# Side-chain swaps in a nanobody designed against a cupin mannose-6-phosphate isomerase

A tryptophan in a loop near the target's C terminus marks the site considered here, together with several phenylalanines, some charged side chains and a proline-glycine-alanine stretch. The target is a cupin-superfamily mannose-6-phosphate isomerase from Actinomycetota, and the binder is a nanobody. Every structure and binding outcome below is computed, not measured.

Target sequence: MSTESSIELIEQDTLPGADFEGYLHGSTVSVMFERFDRDGVGPRLHRHPYTETFVLRSGRALFRVGDDEVVAVGGQILVAPAGTPHKFTVIGPEVYEALHVHANDRFVTEWLE

Starting binder: QLQLVETGGGLVKPGGSLRLSCVVSGFTISVYGMAWVRQAPGKELEWVSDINYGSGNTYYADSVKGRFTISTDNAKNTLYLQMSSLKPEDTAVYYCARAKLRMPDVYDYWGQGTQVTVSS

Predicted starting complex, target first:
Amino acid sequence: MSTESSIELIEQDTLPGADFEGYLHGSTVSVMFERFDRDGVGPRLHRHPYTETFVLRSGRALFRVGDDEVVAVGGQILVAPAGTPHKFTVIGPEVYEALHVHANDRFVTEWLE
Amino acid sequence: QLQLVETGGGLVKPGGSLRLSCVVSGFTISVYGMAWVRQAPGKELEWVSDINYGSGNTYYADSVKGRFTISTDNAKNTLYLQMSSLKPEDTAVYYCARAKLRMPDVYDYWGQGTQVTVSS
């Protein structure tokens, strides 16, 4: 079909890593769906050429964003501006669940560690 | 409910073989990378093998190359580790783990582990 107007209904479990990249689906954003149940889990320091918005649904994590450190918890929204080095570390025992919204139609990551 | 359940461990003589299985429910194993990680008594966790998402390429720690084979059966949603030429140094609890596709060296789900003991 050559039309771009159809509704897209997507089964998350069929996506690579169960994460959404908008360019494959006519969307302008990408979303990582994070769930961690172990204390101390998290990515190495990195940055993106776009803003990342962390929508925390449950749990807690220590965020380092630039020179700032903050513990964020479920019900909070945290923003890492474009180009800003950041990382997070999950604080157990409560399960960390969050949507990490990337303001780009695909994931672009520069690893600093 | 997401689960990773390892089976197939046991006591085996040096030179013997075992096949470990990790039956997965709650997610589709073919859209993730999967790994085997082991912990010998008194030691830190040691990565053993993984199978990459997409490519299906397999990788092995030097200590097990040529003796162990990682594989999947996507229809059964199951990860395997075929172990042969087992040595006492392979004695450990073996864990199945799910890799975060876009976070190198990060695993978000682990099984309970299965004990492998290699002893004469």
């Amino acid at each position: 079909m050559s039309t771009e107007s159809s509704i897209e209904l997507i089964e998350q479990d069929t996506l690579p890593g169960a994460d959404f990249e908008g360019y494959l689906h006519g969307s302008t954003v990408s979303v990582m769906f994070e769930r961690f149940d172990r204390d101390g889990v998290g990515p190495r320091l990195h940055r993106h050429p776009y803003t990342e918005t962390f929508v925390l649904r449950s749990g807690r994590a220590l965020f380092r964003v630039g020179d700032d450190e903050v513990v964020a918890v479920g019900g909070q929204i945290l923003v890492a501006p474009a180009g800003t080095p950041h990382k997070f570390t999950v604080i157990g025992p409560e399960v960390y669940e969050a949507l990490h919204v990337h303001a780009n139609d695909r994931f672009v990551t520069e690893w600093l560690e | 409910q997401l689960q990773l359940v390892e089976t197939g461990g046991g006591l085996v003589k040096p030179g013997g073989s075992l096949r470990l299985s990790c039956v997965v429910s709650g997610f589709t194993i073919s859209v993730y990378g999967m790994a085997w990680v082991r912990q010998a008594p008194g030691k830190e966790l040691e990565w053993v093998s993984d199978i990459n998402y997409g490519s299906g390429n397999t990788y092995y720690a030097d200590s097990v190359k040529g003796r162990f084979t990682i594989s999947t059966d996507n229809a059964k949603n199951t990860l395997y580790l075929q172990m042969s030429s087992l040595k006492p140094e392979d004695t450990a609890v073996y864990y199945c783990a799910r890799a975060k596709l876009r976070m190198p060296d990060v695993y978000d789900y682990w099984g309970q582990g299965t004990q492998v003991t290699v002893s004469s």

Numbering runs sequentially along each chain and follows no antibody scheme. At the start, binder Val31 and Tyr32 in CDR1 meet target Gly17, and Tyr53 in CDR2 rests on target Pro16. CDR3 supplies most of the remaining interface, with basic side chains facing acidic ones and nonpolar side chains against aromatic rings.

Each round modifies the baseline, meaning the best design so far, and only an improvement is carried forward. Residues belong to the binder unless marked as the target's.

## 1. Methionine in place of Pro104

With this CDR3 swap, predicted binding falls far below the baseline. Proline lies against target Trp111, whereas the methionine variant cannot be placed reliably on the target. Proline's ring may both fit the indole and restrain the loop, a pair of jobs that a flexible chain would do poorly.

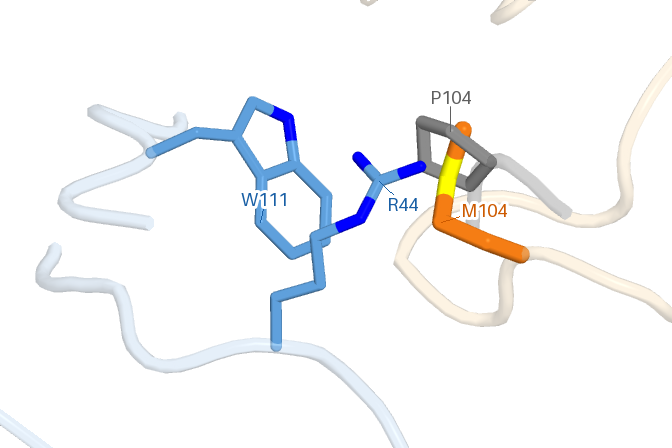
Methionine in place of Pro104 beside target Arg44 and Trp111, with the old side chain gray, the new one orange and target residues blue. Each close-up shows one of several predicted models, with close polar atoms joined by dashes; only those that persist from model to model count as bonds in the text.

## 2. Asparagine in place of Val31, tyrosine in place of Arg102

The predicted affinity conferred by this pair exceeds that of the baseline, and both swaps are kept. Asn31 preserves valine's backbone hydrogen bond to target Gly17. Arg102 forms salt bridges with target Asp19 and Glu21, bonds to the backbone of target Pro16, and touches target Met32 and Phe107. Tyrosine gives up the bridges and the backbone bond, but lies against all four side chains and hydrogen-bonds to target Glu21. A ring may suit this partly nonpolar patch, although the two swaps cannot be credited separately.

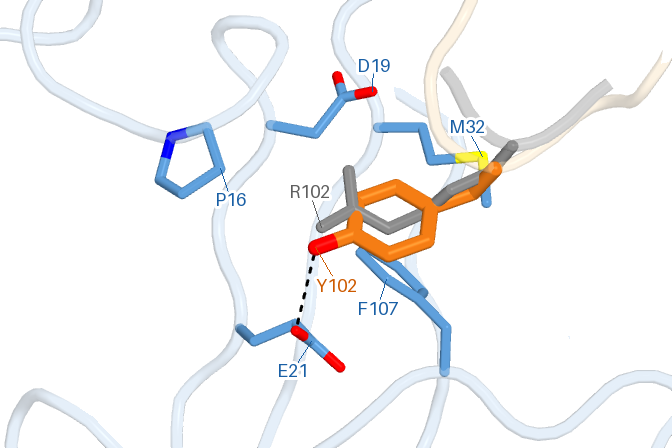
Tyrosine in place of Arg102 among target Pro16, Asp19, Glu21, Met32 and Phe107.

## 3. Valine in place of Met103, leucine in place of Val106

Carrying these CDR3 swaps, the binder is predicted to bind worse than the baseline. Met103 reaches target Glu34, Pro43 and Phe88, while valine meets target Met32, Pro43 and Trp111. Leu106 retains target Phe36 but trades target Pro43 for target Val41 and Gly42, and Lys100 loses touch with target Phe36. Short, branched valine may lack the necessary reach, though the bulkier leucine could share the blame.

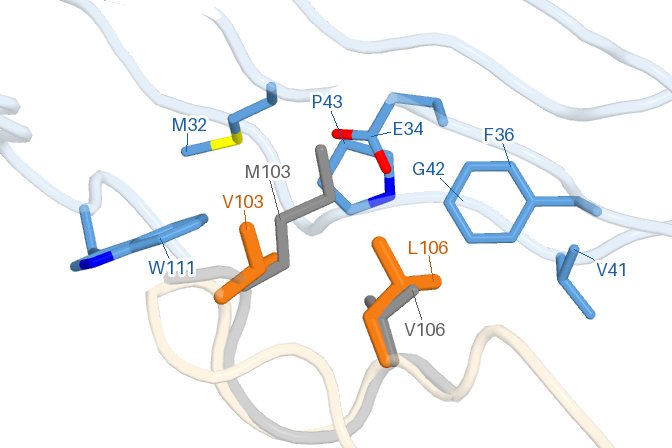
Valine in place of Met103 and leucine in place of Val106, with target Met32, Glu34, Phe36, Val41, Gly42, Pro43 and Trp111.

## 4. Leucine in place of Lys100

Modelled binding after this CDR3 swap moves downward from the baseline. Lysine forms salt bridges with target Asp19 and Glu34 and leans on target Phe36. Leucine keeps only the nonpolar contact, which suggests that the positive charge is useful beside these two carboxylates.

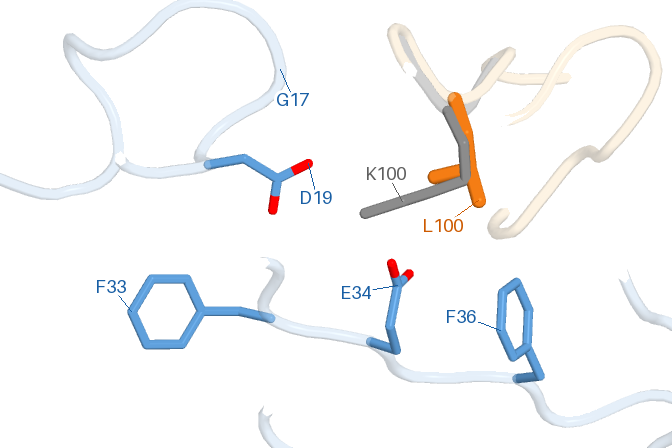
Leucine in place of Lys100 near target Gly17, Asp19, Phe33, Glu34 and Phe36.

## 5. Phenylalanine in place of Tyr32

The computed affinity with this CDR1 swap surpasses the baseline's, so Phe32 is carried forward. Both rings cover target Gly17 and Ala18, and the contacts do not explain the gain. Possibly tyrosine's hydroxyl sheds water here without finding a polar partner.

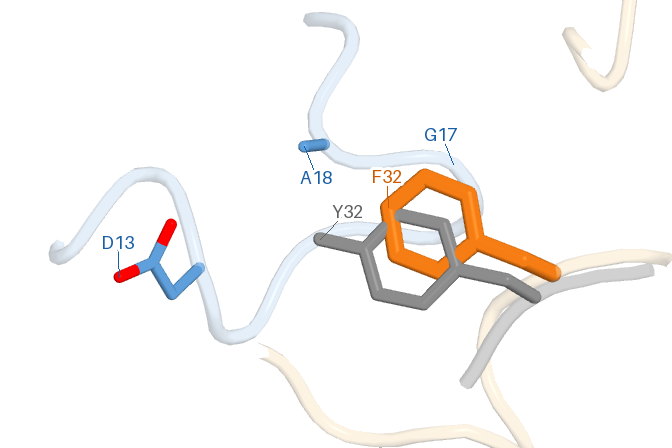
Phenylalanine in place of Tyr32 beside target Asp13, Gly17 and Ala18.

## 6. Lysine in place of Tyr102, tryptophan in place of Tyr109

With both CDR3 swaps, the binder is expected to bind less well than the baseline. Lysine still touches target Met32 and Phe107, but loses tyrosine's contact with target Asp19 and its hydrogen bond to target Glu21. Trp109 rests on target Arg35 as tyrosine does, and Met103 parts from target Glu34. Thinner packing at position 102 is a plausible cause, but neither swap is tested alone.

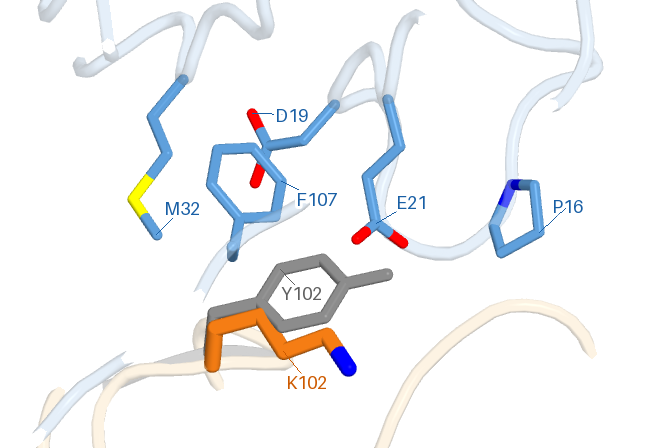
Lysine in place of Tyr102 among target Pro16, Asp19, Glu21, Met32 and Phe107.

## 7. Phenylalanine in place of Pro104

Per the model, binding after this swap drops steeply from the baseline. Phenylalanine maintains the contact with target Trp111, while neighbouring Met103 loses target Glu34. Touching the tryptophan therefore seems insufficient. Together with round 1, this points to proline's compact shape or its restraint of the CDR3 backbone.

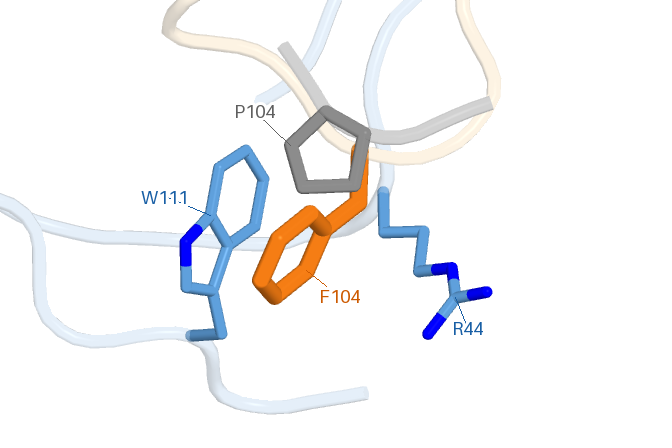
Phenylalanine in place of Pro104 beside target Arg44 and Trp111.

## 8. Asparagine in place of Tyr109

The predicted affinity conferred by this swap at the end of CDR3 exceeds the baseline's, and Asn109 is adopted. Tyrosine simply rests against target Arg35. Asparagine hydrogen-bonds to both its backbone and its side chain, and also touches target Asp37.

Elsewhere, Asp108 gains a backbone-to-backbone hydrogen bond with target Asp37, framework Leu2 meets target Arg35, and Val106 meets target Gly42, although Met103 loses target Glu34. The small amide, able to donate and accept hydrogen bonds, appears to let the two chains draw closer.

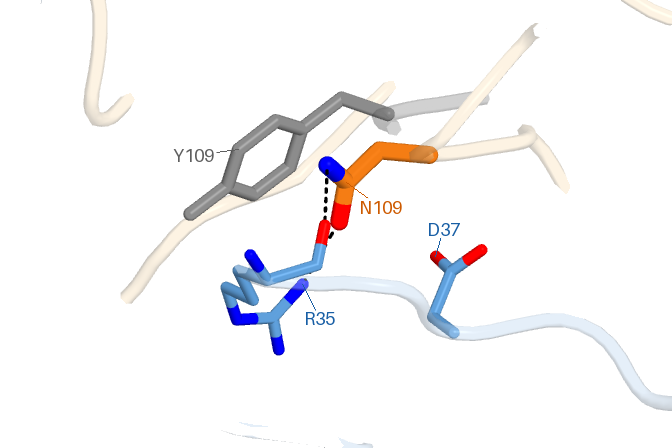
Asparagine in place of Tyr109 beside target Arg35 and Asp37.

## 9. Threonine in place of Tyr53

Carrying this CDR2 swap, the binder is modelled to bind worse than the baseline. Tyrosine lies on target Pro16, whereas threonine makes no lasting contact with the target. Aromatic rings pair well with proline, and threonine is probably too short to substitute.

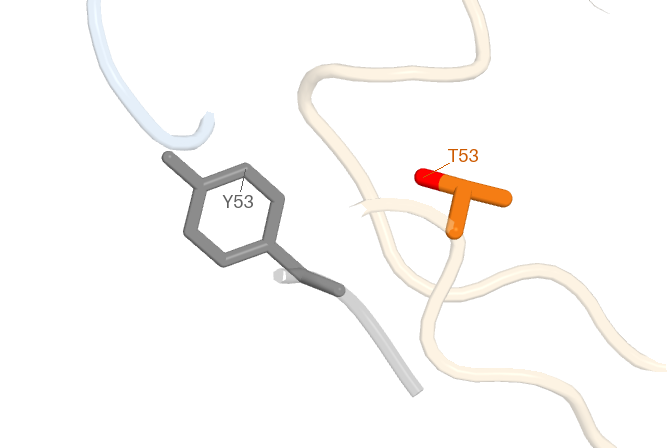
Threonine in place of Tyr53, with the old binder overlaid on the new pose and no target residue near enough to draw.

## 10. Threonine in place of Tyr53, tyrosine in place of Asn109

Computed binding after these two swaps moves far below the baseline. Position 53 again loses target Pro16. Tyr109 touches target Arg35 without asparagine's hydrogen bonds, and the contacts gained in round 8 by Leu2, Val106 and Asp108 disappear. Tyr102 adds packing against target Glu21, but the losses in two separate regions appear to accumulate.

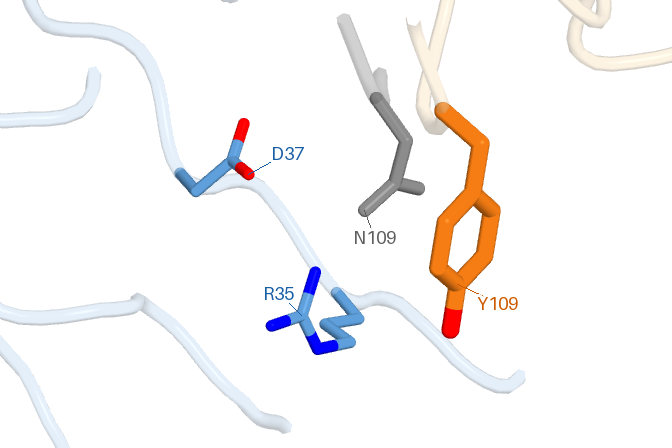
Tyrosine in place of Asn109 beside target Arg35 and Asp37.

## 11. Serine in place of Phe32, glycine in place of Pro104

The predicted affinity of this variant trails the baseline's by a wide margin. In the baseline, Phe32 covers target Gly17 and Ala18, and Pro104 meets target Trp111. The variant yields no dependable bound arrangement. Lost CDR1 packing and a looser CDR3 could both contribute, and this round does not separate them.

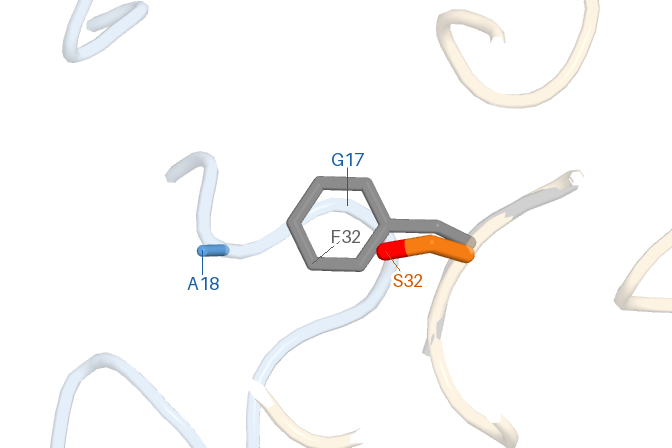
Serine in place of Phe32 near target Gly17 and Ala18, with the variant overlaid on the baseline's pose.

## 12. Proline in place of Asn31, tyrosine in place of Asn109

Bearing these swaps, the binder is predicted to bind far worse than the baseline. Pro31 retains the backbone bond with target Gly17, presumably through its carbonyl, but lacks asparagine's hydrogen bond to the backbone of target Asp13. Tyr109 brings the same changes as in round 10, including lost hydrogen bonds with target Arg35 and Asp37. That reversal probably explains part of the decline, and proline may add to it.

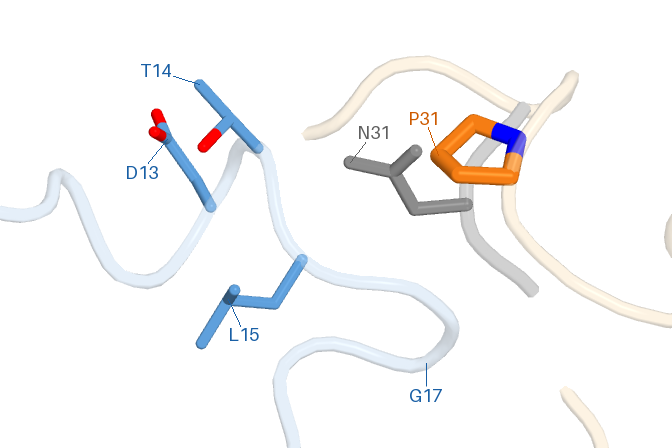
Proline in place of Asn31 near target Asp13, Thr14, Leu15 and Gly17.

## 13. Serine in place of Phe32

Per the model, binding after this single swap moves downward from the baseline. Phenylalanine spans target Gly17 and Ala18, while serine holds no steady contact. Such small target residues offer a shallow surface that a broad ring can probably cover better than a short polar group.

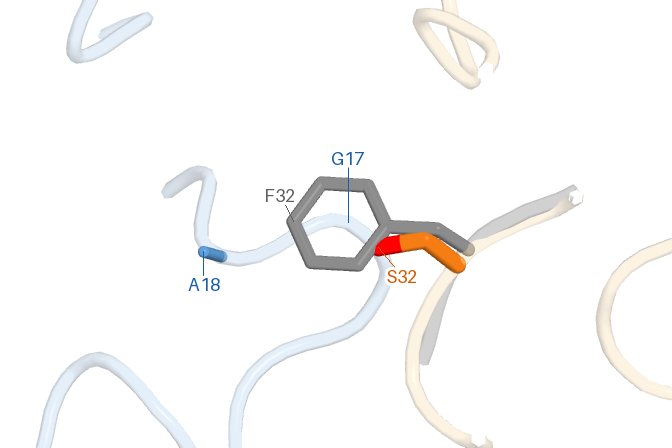
Serine in place of Phe32 beside target Gly17 and Ala18.

## 14. Proline in place of Asn31, serine in place of Phe32

The computed affinity conferred by this CDR1 pair lags far behind the baseline's. Ser32 again loses the ring's contacts. Pro31 touches target Pro16 and keeps the bond to target Gly17, but forfeits the one to target Asp13. The fall is larger than with serine alone, so proline appears to carry its own cost, perhaps from the missing bond or a constrained backbone.

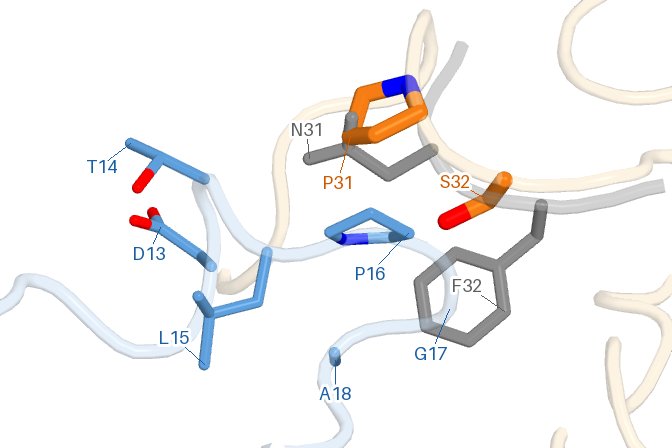
Proline in place of Asn31 and serine in place of Phe32, along target Asp13 through Ala18.

## 15. Phenylalanine in place of Tyr102

Carrying this CDR3 swap, the binder is expected to bind much like the baseline, which keeps Tyr102. Phenylalanine cannot form tyrosine's hydrogen bond to target Glu21, yet sits against target Asp19, Glu21, Met32 and Phe107. The ring thus seems to matter more than the hydroxyl.

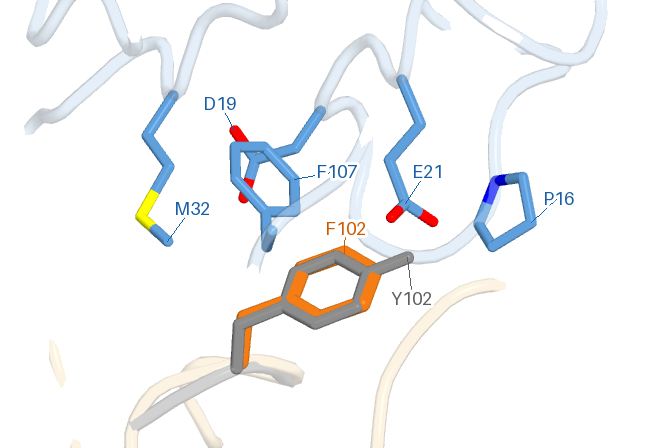
Phenylalanine in place of Tyr102 among target Pro16, Asp19, Glu21, Met32 and Phe107.

## 16. Threonine in place of Val106

Modelled binding after this CDR3 swap moves neither clearly up nor down, and the baseline retains valine. Both side chains touch target Phe36 and Gly42. Threonine has nearly the same branched shape, which may count for more here than strict hydrophobicity.

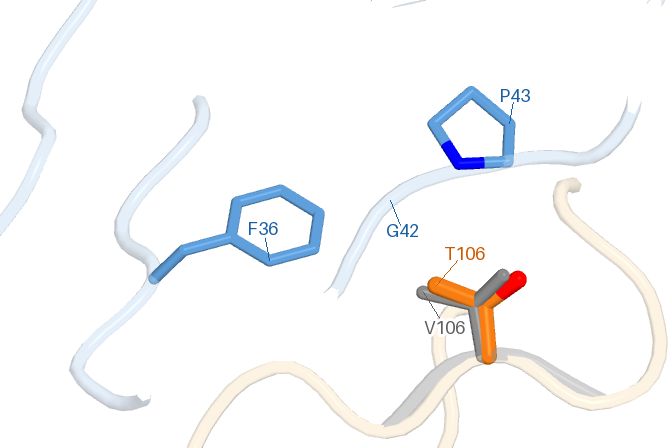
Threonine in place of Val106 beside target Phe36, Gly42 and Pro43.

## 17. Valine in place of Phe32

The predicted affinity with this swap falls far short of the baseline's. Valine keeps target Gly17 but misses target Ala18. In CDR3, Val106 loses target Gly42, and Asp108 comes close to the like-charged target Glu34. Size alone cannot explain the result, since the smaller serine costs less. Branching next to the backbone may shift how the whole binder sits.

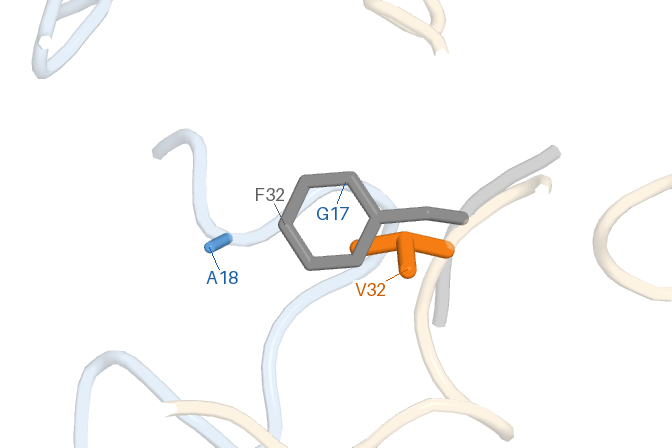
Valine in place of Phe32 beside target Gly17 and Ala18.

## 18. Glycine in place of Arg98

With this swap at the base of CDR3, the binder is predicted to bind far worse than the baseline. Arg98 only grazes target Arg35, yet the glycine variant has no well-defined position on the target. Direct contacts do not account for this. Arginine may support the loop from within, or glycine may leave it too flexible.

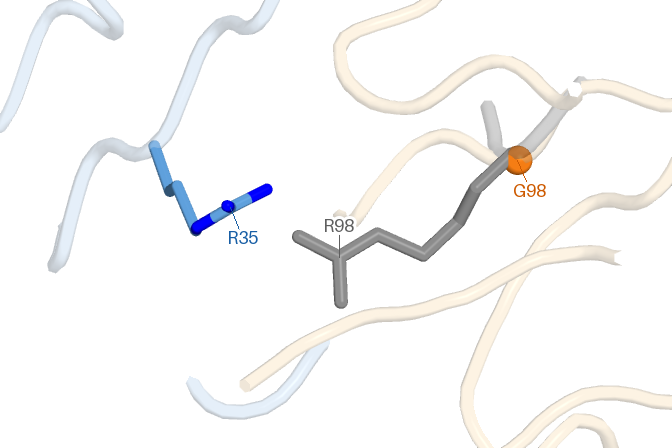
Glycine in place of Arg98 near target Arg35, with the variant overlaid on the baseline's pose.

## The resulting design and what the target favors

The best design overall is the baseline set in round 8, with asparagine in place of Val31, phenylalanine in place of Tyr32, tyrosine in place of Arg102 and asparagine in place of Tyr109. Its predicted binding is far better than the starting binder's, and its interface is modelled with confidence.

Final binder: QLQLVETGGGLVKPGGSLRLSCVVSGFTISNFGMAWVRQAPGKELEWVSDINYGSGNTYYADSVKGRFTISTDNAKNTLYLQMSSLKPEDTAVYYCARAKLYMPDVYDNWGQGTQVTVSS

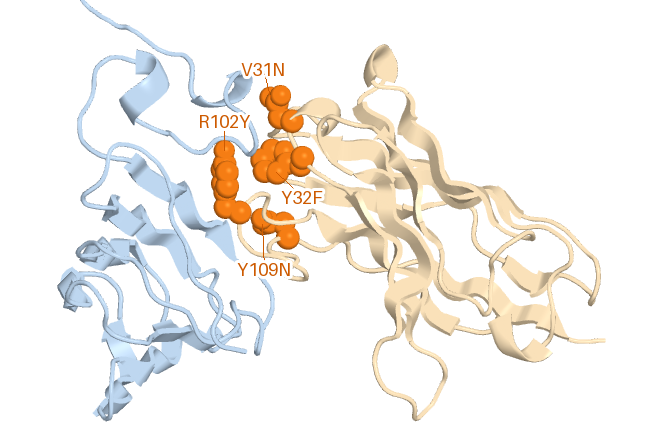
The whole final complex, with the target pale blue, the binder pale orange and side chains that differ from the start as orange spheres.

Over target Pro16, Gly17 and Ala18, the predictions favor aromatic cover from Phe32 and Tyr53, with Asn31 hydrogen-bonding to the target backbone alongside. In CDR3 they favor a positive charge at position 100 for target Asp19 and Glu34, and tyrosine or phenylalanine at 102 against target Met32 and Phe107. They also favor proline at 104 beside target Trp111 and a small amide at 109 along target Arg35 and Asp37. Around target Phe36, the preferred combination is a long methionine at 103 with a compact valine or threonine at 106.

The predictions argue against small side chains at positions 32 and 53, proline at 31, loss of the charge at 100 and a bulky ring at 109. They also strongly favor leaving Pro104 and Arg98 in place, probably because both help CDR3 hold the shape that fits this site.